Engineer: The target is a restriction endonuclease, or possibly one domain of it, and the site combines helices and loops. The binder is a nanobody, numbered sequentially rather than by an antibody scheme.

Target: MHKMTKATAIPQSVKVVVWARDNHQCVICGSPAGAPVAHVVRRSQGGKGIEQNIVTLCPLCHRLYDEGPLRDRERIYVRLVTHMKAFYPDWNREDMIYRKGAISC

Starting nanobody: EVQLVESGGGQVETGGSLRLSCQASGSISSIFTMAWFRQRPGKEREFVATISISIGITTYGSSVKGRFTISRDNAKSTVYLQMNSLKPEDTAVYYCYAQLRGSSSWGQGTQVTVSS

Folding the sequences together gives this model.
């Protein structure tokens, strides 16, 4: 498995934690039809499959975030970051991104 | 558009109990989740408990599970945190938090101090 694919995939243990954290609801609209499988920083941009980057969205909000107009995607991003900062006060985008060979010293 | 006011904080001895309240006002019909967070001295803010307003599902942080209970008064849009078997490490500022369609809101916090 490619290292970025492994780093950005969502382990089942993360899904369980995120589902509980998000109270079984889409964090944008409150729909109970959510699933804890949405990356705040997109998987295609190297977004890690860690609880700090994974959130519960219903299919409608998920599609809007993935494929919607830029204005809507930006609004949703701000809401997701607000949500993540509620649970992780030091949250920042850089920490969510897998970088091949990056080592903090 | 939602205002949250916490109350019920104070000083209590180890093993004691306190009940915190959070009253929401404004556009309260749009709230779908209410929650409690706390910030202990020198620590980052941490999750304590949540409740789904529509279906009543609750979730707790591991350090408080079994000792704290979140509940809701449907008549007044008030959410409570019943804190039993309190320990010195529960000393913190406790914050109410609400999620709404379109926004979120924080209360100003209430101090809980557990003495040994």
């Amino acid at each position: 498995m490619h290292k970025m694919t492994k780093a950005t995939a969502i382990p089942q243990s993360v899904k369980v934690v995120v589902w509980a954290r998000d109270n079984h609801q889409c964090v944008i609209c409150g729909s109970p039809a959510g699933a804890p499988v949405a990356h705040v920083v997109r998987r295609s941009q190297g977004g890690k499959g860690i609880e700090q980057n994974i959130v519960t969205l219903c299919p409608l909000c998920h599609r809007l975030y993935d494929e919607g107009p830029l204005r809507d995607r930006e609004r949703i991003y701000v809401r997701l970051v607000t949500h993540m900062k509620a649970f992780y006060p030091d949250w920042n985008r850089e920490d969510m991104i897998y970088r091949k060979g990056a080592i903090s010293c | 558009e939602v205002q949250l006011v916490e109350s019920g904080g104070g000083q209590v001895e180890t093993g004691g109990s306190l009940r915190l309240s959070c009253q929401a006002s404004g556009s309260i019909s749009s709230i779908f989740t209410m929650a409690w967070f706390r910030q202990r001295p020198g620590k980052e803010r941490e999750f304590v408990a949540t409740i789904s307003i529509s279906i009543g599902i609750t979730t707790y942080g591991s350090s408080v599970k079994g000792r704290f209970t979140i509940s809701r008064d449907n008549a007044k849009s008030t959410v409570y945190l019943q804190m039993n078997s309190l320990k010195p490490e529960d000393t913190a500022v406790y914050y109410c938090y609400a999620q709404l369609r379109g926004s979120s809101s924080w209360g100003q916090g209430t101090q809980v101090t557990v003495s040994s």

How do they meet?

Analyst: All structures and binding changes here are computed, with no measurement to confirm them. The nanobody's CDR1 and CDR2 loops cover the target from Ala20 to Gly30, while CDR3 reaches the target helix bearing Arg79 and His83. Framework residues rest against target Ala86 and Phe87.

Engineer: What do T33V, T50G and S103K together do to complex formation?

Analyst: They are predicted to disfavour it. Binder Thr33 and Thr50 start out hydrogen bonded to target Gln25 and Asn23 respectively, while Ser103 grazes target Arg79. Losing both threonine hydroxyls may be the cost, but the mutant cannot be placed reliably, and the effects are not separable.

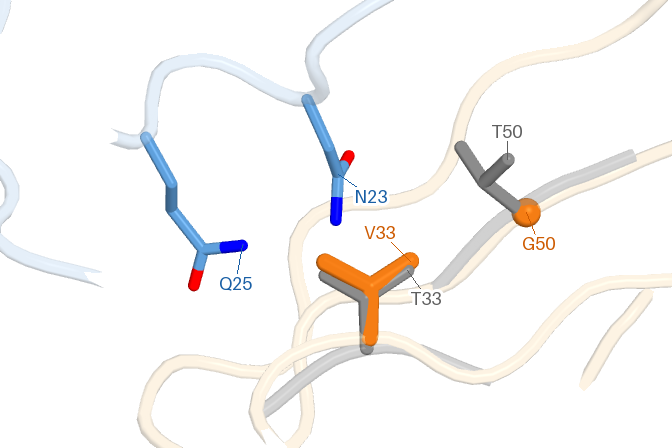
T33V and T50G overlaid on the earlier pose, with old side chains gray, new ones orange, and target Asn23 and Gln25 blue. Only one of the repeated predictions is pictured each time, with dashes for its possible hydrogen bonds; the description keeps to bonds found in a majority of the models.

Engineer: Is T33V alone stronger or weaker than the start?

Analyst: Weaker, by prediction. Valine keeps threonine's shape but has a methyl in place of its hydroxyl. The new contacts are uncertain, though so close a swap suggests that the hydrogen bond to target Gln25 matters.

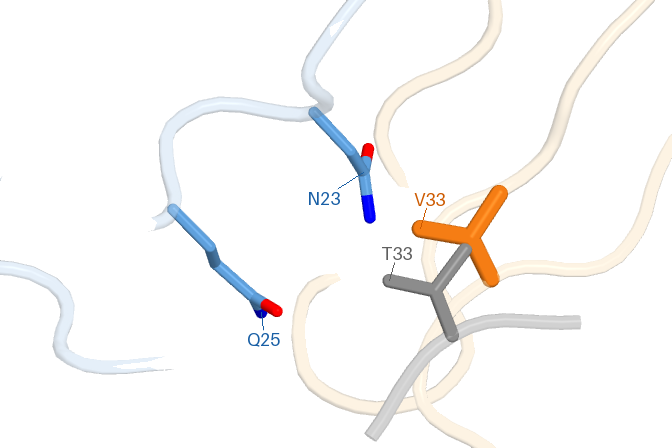
T33V beside target Asn23 and Gln25.

Engineer: How is binding affected by S52Y with G102Q?

Analyst: Negatively, in the prediction, so the start remains the best design so far. Binder Ser52 hydrogen bonds to target Gln25, and Gly102 lightly touches target Ile28 and Arg79. A tyrosine ring might crowd the serine's space, but there is no dependable structure to check.

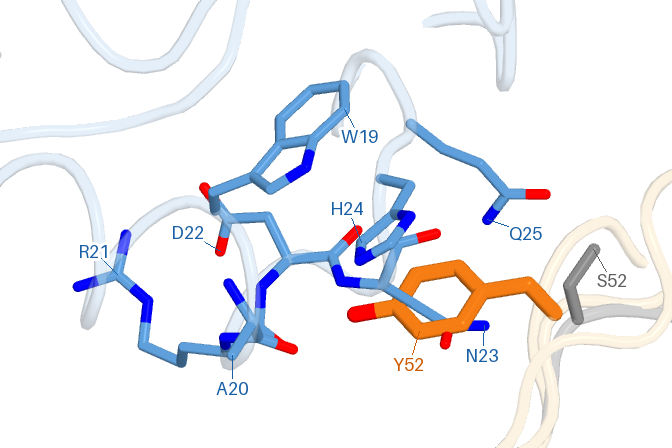
S52Y overlaid on the earlier pose, along target Trp19 to Gln25.

Engineer: What is the outcome of F32L?

Analyst: Complex formation is predicted to be disfavoured. Binder Phe32 lies against the target loop from Val27 to Gly30. Leucine's placement is unresolved, but since it is also hydrophobic, I infer that this loop prefers a flat ring.

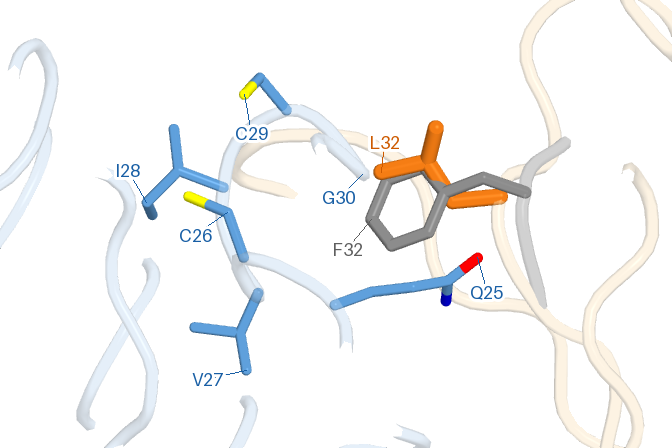
F32L overlaid on the earlier pose, along target Gln25 to Gly30.

Engineer: Is the G102E mutant a stronger or weaker binder?

Analyst: Much stronger, as predicted against the start, and it becomes the best design so far. The CDR3 glycine brushes target Ile28 and Arg79, whereas glutamate brushes only Arg79. Next door, binder Arg101 gains a backbone hydrogen bond to that arginine. Opposite charges or a stiffer loop may help, though no salt bridge appears.

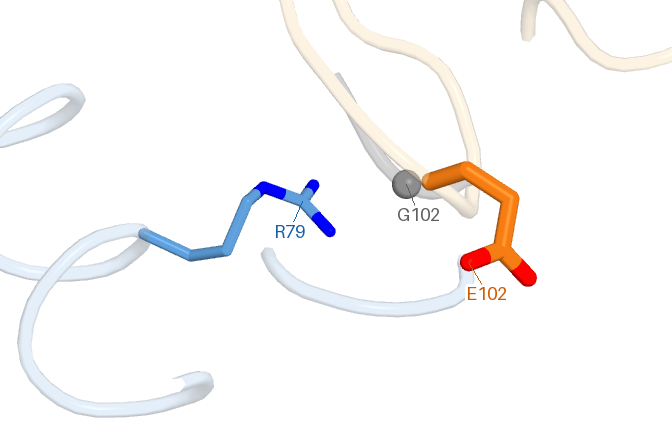
G102E beside target Arg79.

Engineer: How does binding respond to adding I51V, S52K and S54V?

Analyst: It is predicted to fall sharply. In the best design so far, binder Ser52 and Ser54 both hydrogen bond to target Gln25, while Ile51 scarcely meets target Asn23. A long lysine and a nonpolar valine may disrupt that compact polar arrangement, but no clear binding mode emerges.

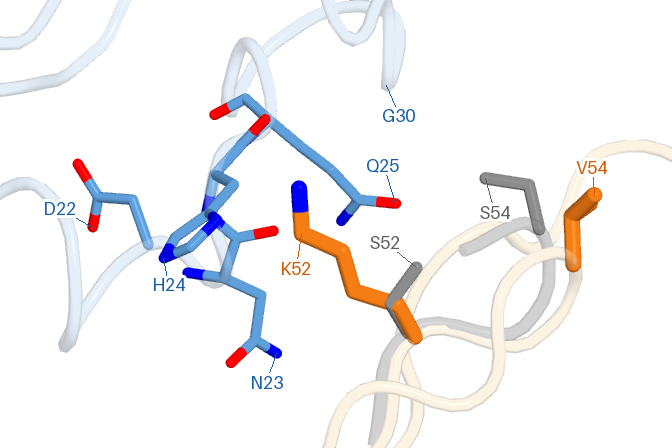
S52K and S54V overlaid on the earlier pose, near target Asp22 to Gln25 and Gly30.

Engineer: What does T59Q do to complex formation?

Analyst: It is predicted to disfavour it heavily. Binder Thr59 hydrogen bonds to target Asn23 and the backbone of target Ala20. Glutamine's contacts are unknown. It is polar too, so its extra length or lack of threonine's branching may be the problem.

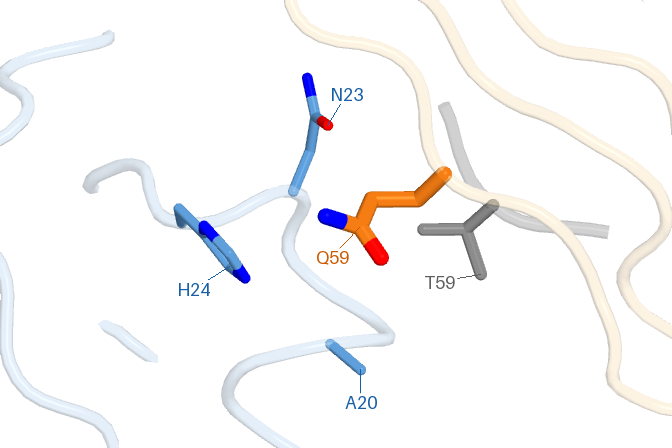
T59Q beside target Ala20, Asn23 and His24.

Engineer: Stronger or weaker with S54R and L100A?

Analyst: Stronger, by prediction, and both are kept alongside G102E. Binder position 54 trades its hydrogen bond to target Gln25 for glancing contact with target Gly30, Ser31 and Pro32. Binder position 100 bonds to target Arg79 through its backbone, which alanine does just as leucine does. These contacts do not explain the gain.

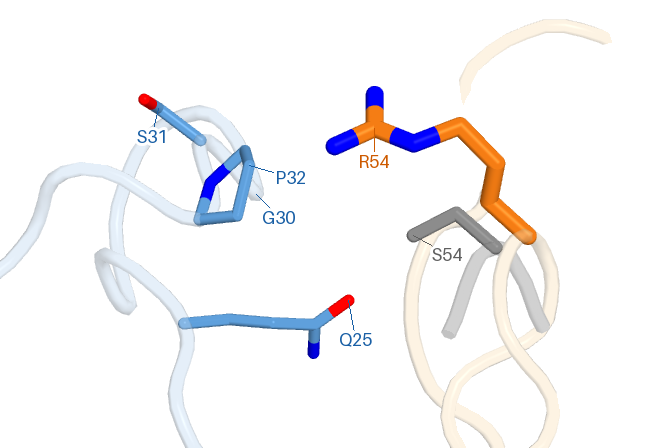
S54R near target Gln25, Gly30, Ser31 and Pro32.

Engineer: How is binding affected by F32H, E102Y and S103T?

Analyst: Positively, in the prediction, making this the best design so far. Like phenylalanine, binder His32 rests on target Cys29 and Gly30, but it adds hydrogen bonds to the backbone of target Val27 and Ile28. A polar ring plausibly suits that loop backbone. Binder positions 102 and 103 previously only skim target Arg79. Now Tyr102 leans on target Arg75, and the Thr103 backbone bonds to target Arg79.

Elsewhere in the binder, Gln99 gains a hydrogen bond to target Arg79, while Arg101 loses its backbone bond there and its contact with target Cys29. At target Asn23, binder Thr59 adds a backbone bond and Thr50 exchanges its hydrogen bond for packing. No single substitution can take the credit.

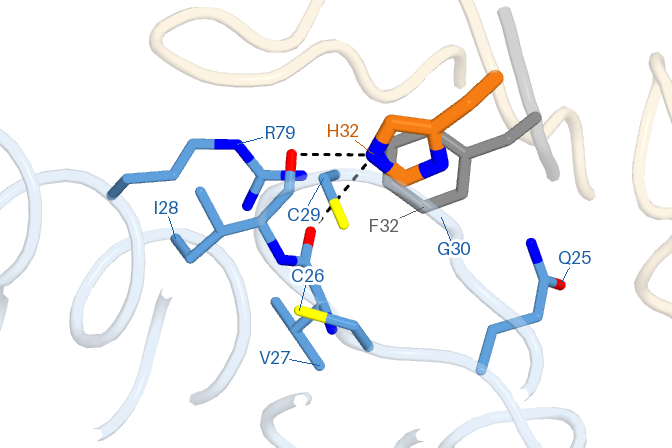
F32H beside target Gln25 to Gly30 and Arg79.

Engineer: What follows from H32Q, I55W and Y97I?

Analyst: Complex formation is predicted to be strongly disfavoured. Beforehand, binder His32 bonds to the target loop, Ile55 sits against target Pro32, and Tyr97 covers target Ala86. Removing two rings and adding a bulky one elsewhere could spoil any of these fits, and the mutant's position is too uncertain to say which.

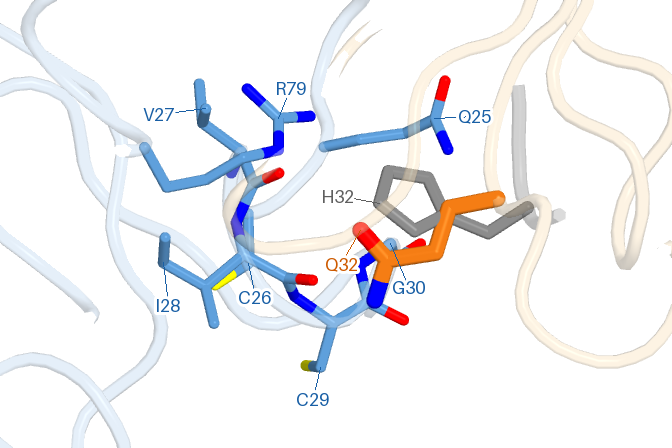
H32Q overlaid on the earlier pose, near target Gln25 to Gly30 and Arg79.

Engineer: Is a mutant with T33Y, I55V and Y97W stronger or weaker?

Analyst: It is predicted to be far weaker. The original residues meet target Gln25, Pro32 and Ala86 respectively, and their replacements cannot be located with confidence. As with T33V, losing the small hydrogen-bonding threonine may hurt, though the other substitutions could contribute.

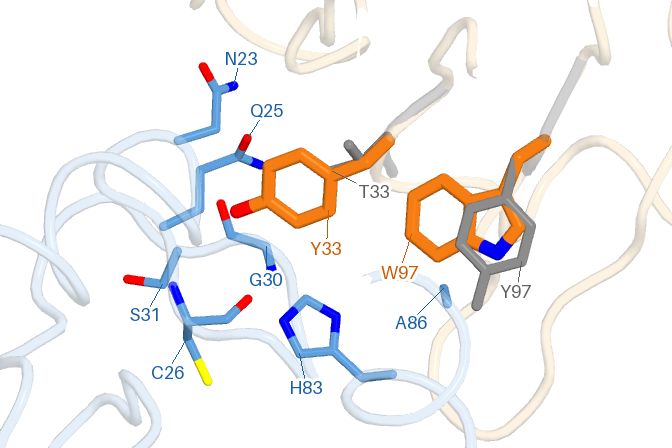
Y97W and T33Y overlaid on the earlier pose, near target Asn23, Gln25, His83 and Ala86.

Engineer: How do I55N and T58Y affect binding?

Analyst: Very negatively, as modelled, with no trustworthy pose. Binder Ile55 offers target Pro32 a nonpolar surface that asparagine would probably match poorly. Binder Thr58 hardly reaches target Asn23, but tyrosine adds bulk there, so either could be responsible.

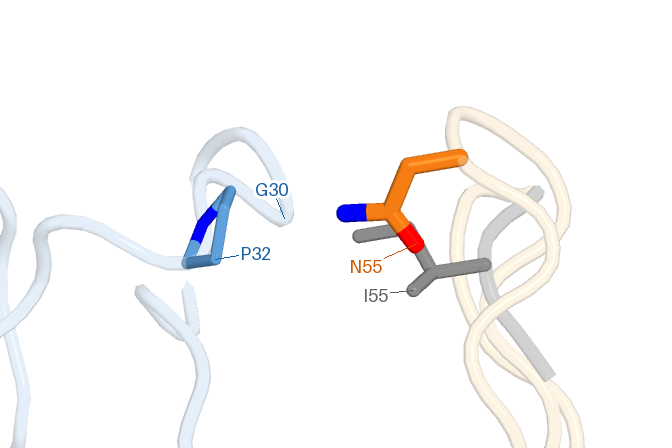
I55N beside target Gly30 and Pro32.

Engineer: What is the effect of T59L on the complex?

Analyst: Its formation is predicted to be greatly disfavoured. Binder Thr59 nestles against target Asn23, bonding through both side chain and backbone. Leucine lies against target Ala20 and Arg21 instead. Binder Ser52 gains a hydrogen bond to target Gln25, and a backbone bond to target Arg79 passes from binder Thr103 to Arg101, evidently without compensating. Together with T59Q, this suggests the position needs to be both short and polar.

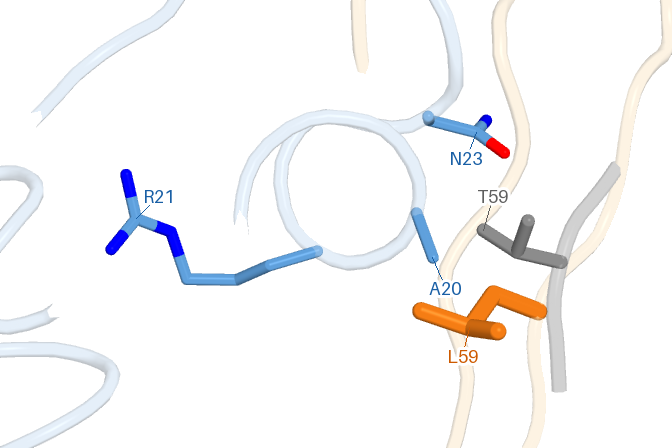
T59L beside target Ala20, Arg21 and Asn23.

Engineer: Do T33L and Y102A strengthen or weaken the binder?

Analyst: They weaken its predicted binding considerably. Leucine lacks the hydroxyl that binder Thr33 offers target Gln25, and alanine lacks the ring that Tyr102 lays on target Arg75. Both losses are plausible causes, although the resulting interface is undetermined.

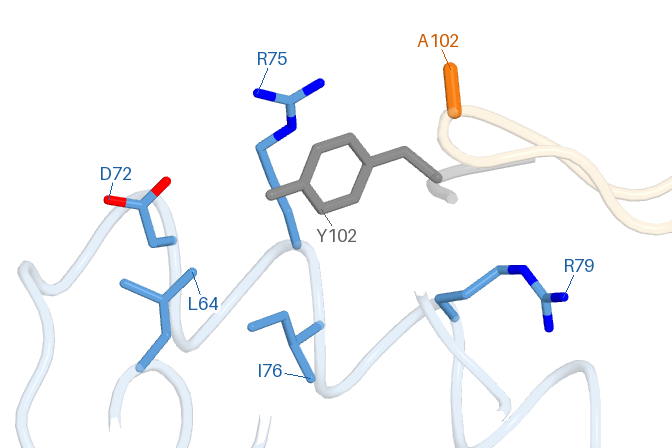
Y102A overlaid on the earlier pose, near target Leu64, Asp72, Arg75, Ile76 and Arg79.

Engineer: How does binding fare with T50Q and R101K?

Analyst: It is expected to drop steeply. Binder Thr50 fits against target Asn23, and Arg101 against target Ile28. Glutamine is longer than threonine, and lysine keeps the charge without arginine's flat end group. Shape may matter at either position, but no reliable complex shows how.

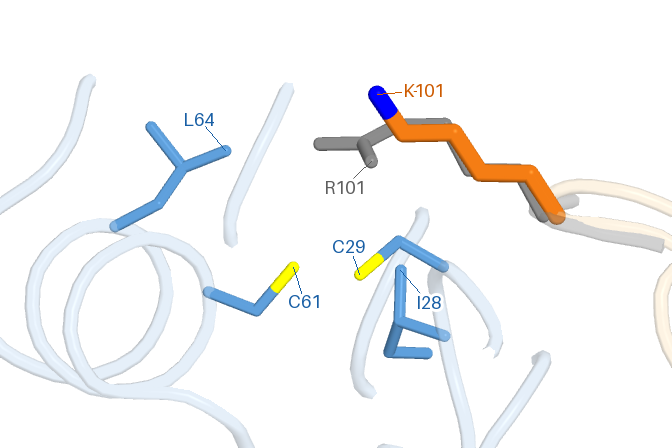
R101K overlaid on the earlier pose, near target Ile28, Cys29, Cys61 and Leu64.

Engineer: What do Q99N and A100G do to complex formation?

Analyst: They are predicted to disfavour it. Binder Gln99 bridges target Arg79 and His83. The shorter asparagine keeps a hydrogen bond to Arg79 but swaps His83 for the backbone of target Val27, while glycine retains alanine's backbone bond. Binder His32 gains contacts with target Gln25 and Val27, but Thr59 loses its bonds to target Asn23 and Arg101 leaves target Ile28. A shorter reach or looser CDR3 may shift the whole interface.

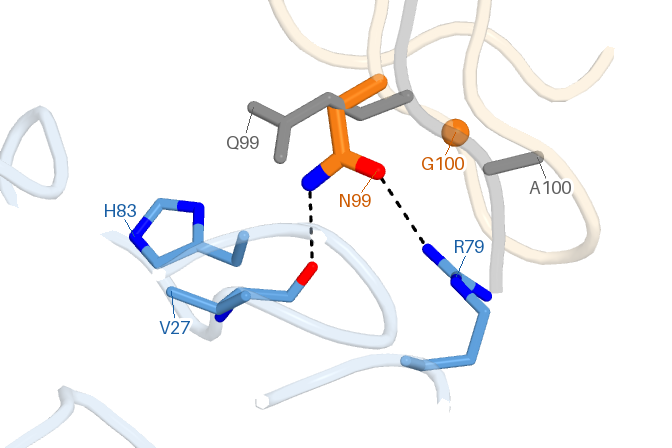
Q99N and A100G beside target Val27, Arg79 and His83.

Engineer: Which design is best overall?

Analyst: The one carrying F32H, S54R, L100A, G102Y and S103T, with position 102 reached by way of glutamate. It is predicted to bind far better than the start, through a confidently modelled interface.

Final nanobody: EVQLVESGGGQVETGGSLRLSCQASGSISSIHTMAWFRQRPGKEREFVATISIRIGITTYGSSVKGRFTISRDNAKSTVYLQMNSLKPEDTAVYYCYAQARYTSSWGQGTQVTVSS

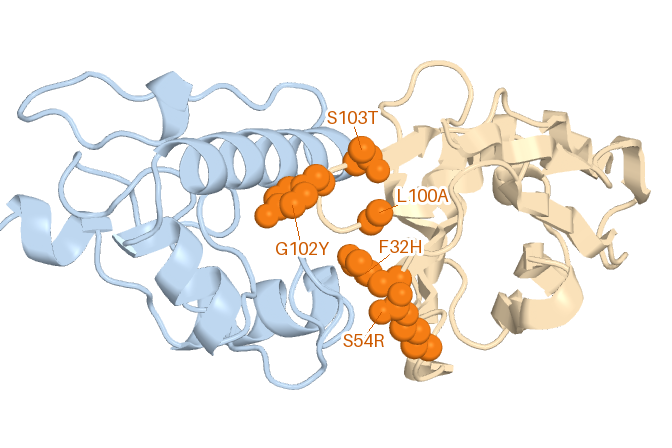
The whole final complex, with the target pale blue, the binder pale orange, and side chains that differ from the start as orange spheres.

Engineer: So what does this target want from a binder?

Analyst: Along the target loop, the predictions favour short polar side chains at binder positions 33 and 59, where threonines meet target Gln25 and Asn23. They also favour a ring at binder position 32, with histidine able to bond to the loop backbone. Around target Arg75, Arg79 and His83, they favour binder Gln99, backbone bonds from positions 100 and 103, and glutamate or tyrosine at 102, although only glutamate's benefit is isolated.

Binder Ile55 supplies nonpolar contact with target Pro32, and binder Phe37, Phe47, Tyr97 and Trp106 cover target Ala86 and Phe87, though none is varied alone. The predictions argue against nonpolar replacements for binder Thr33 or Thr59, a longer side chain at 59, and leucine at 32. More tentatively, they also discourage large side chains at binder position 52 and replacing Thr50.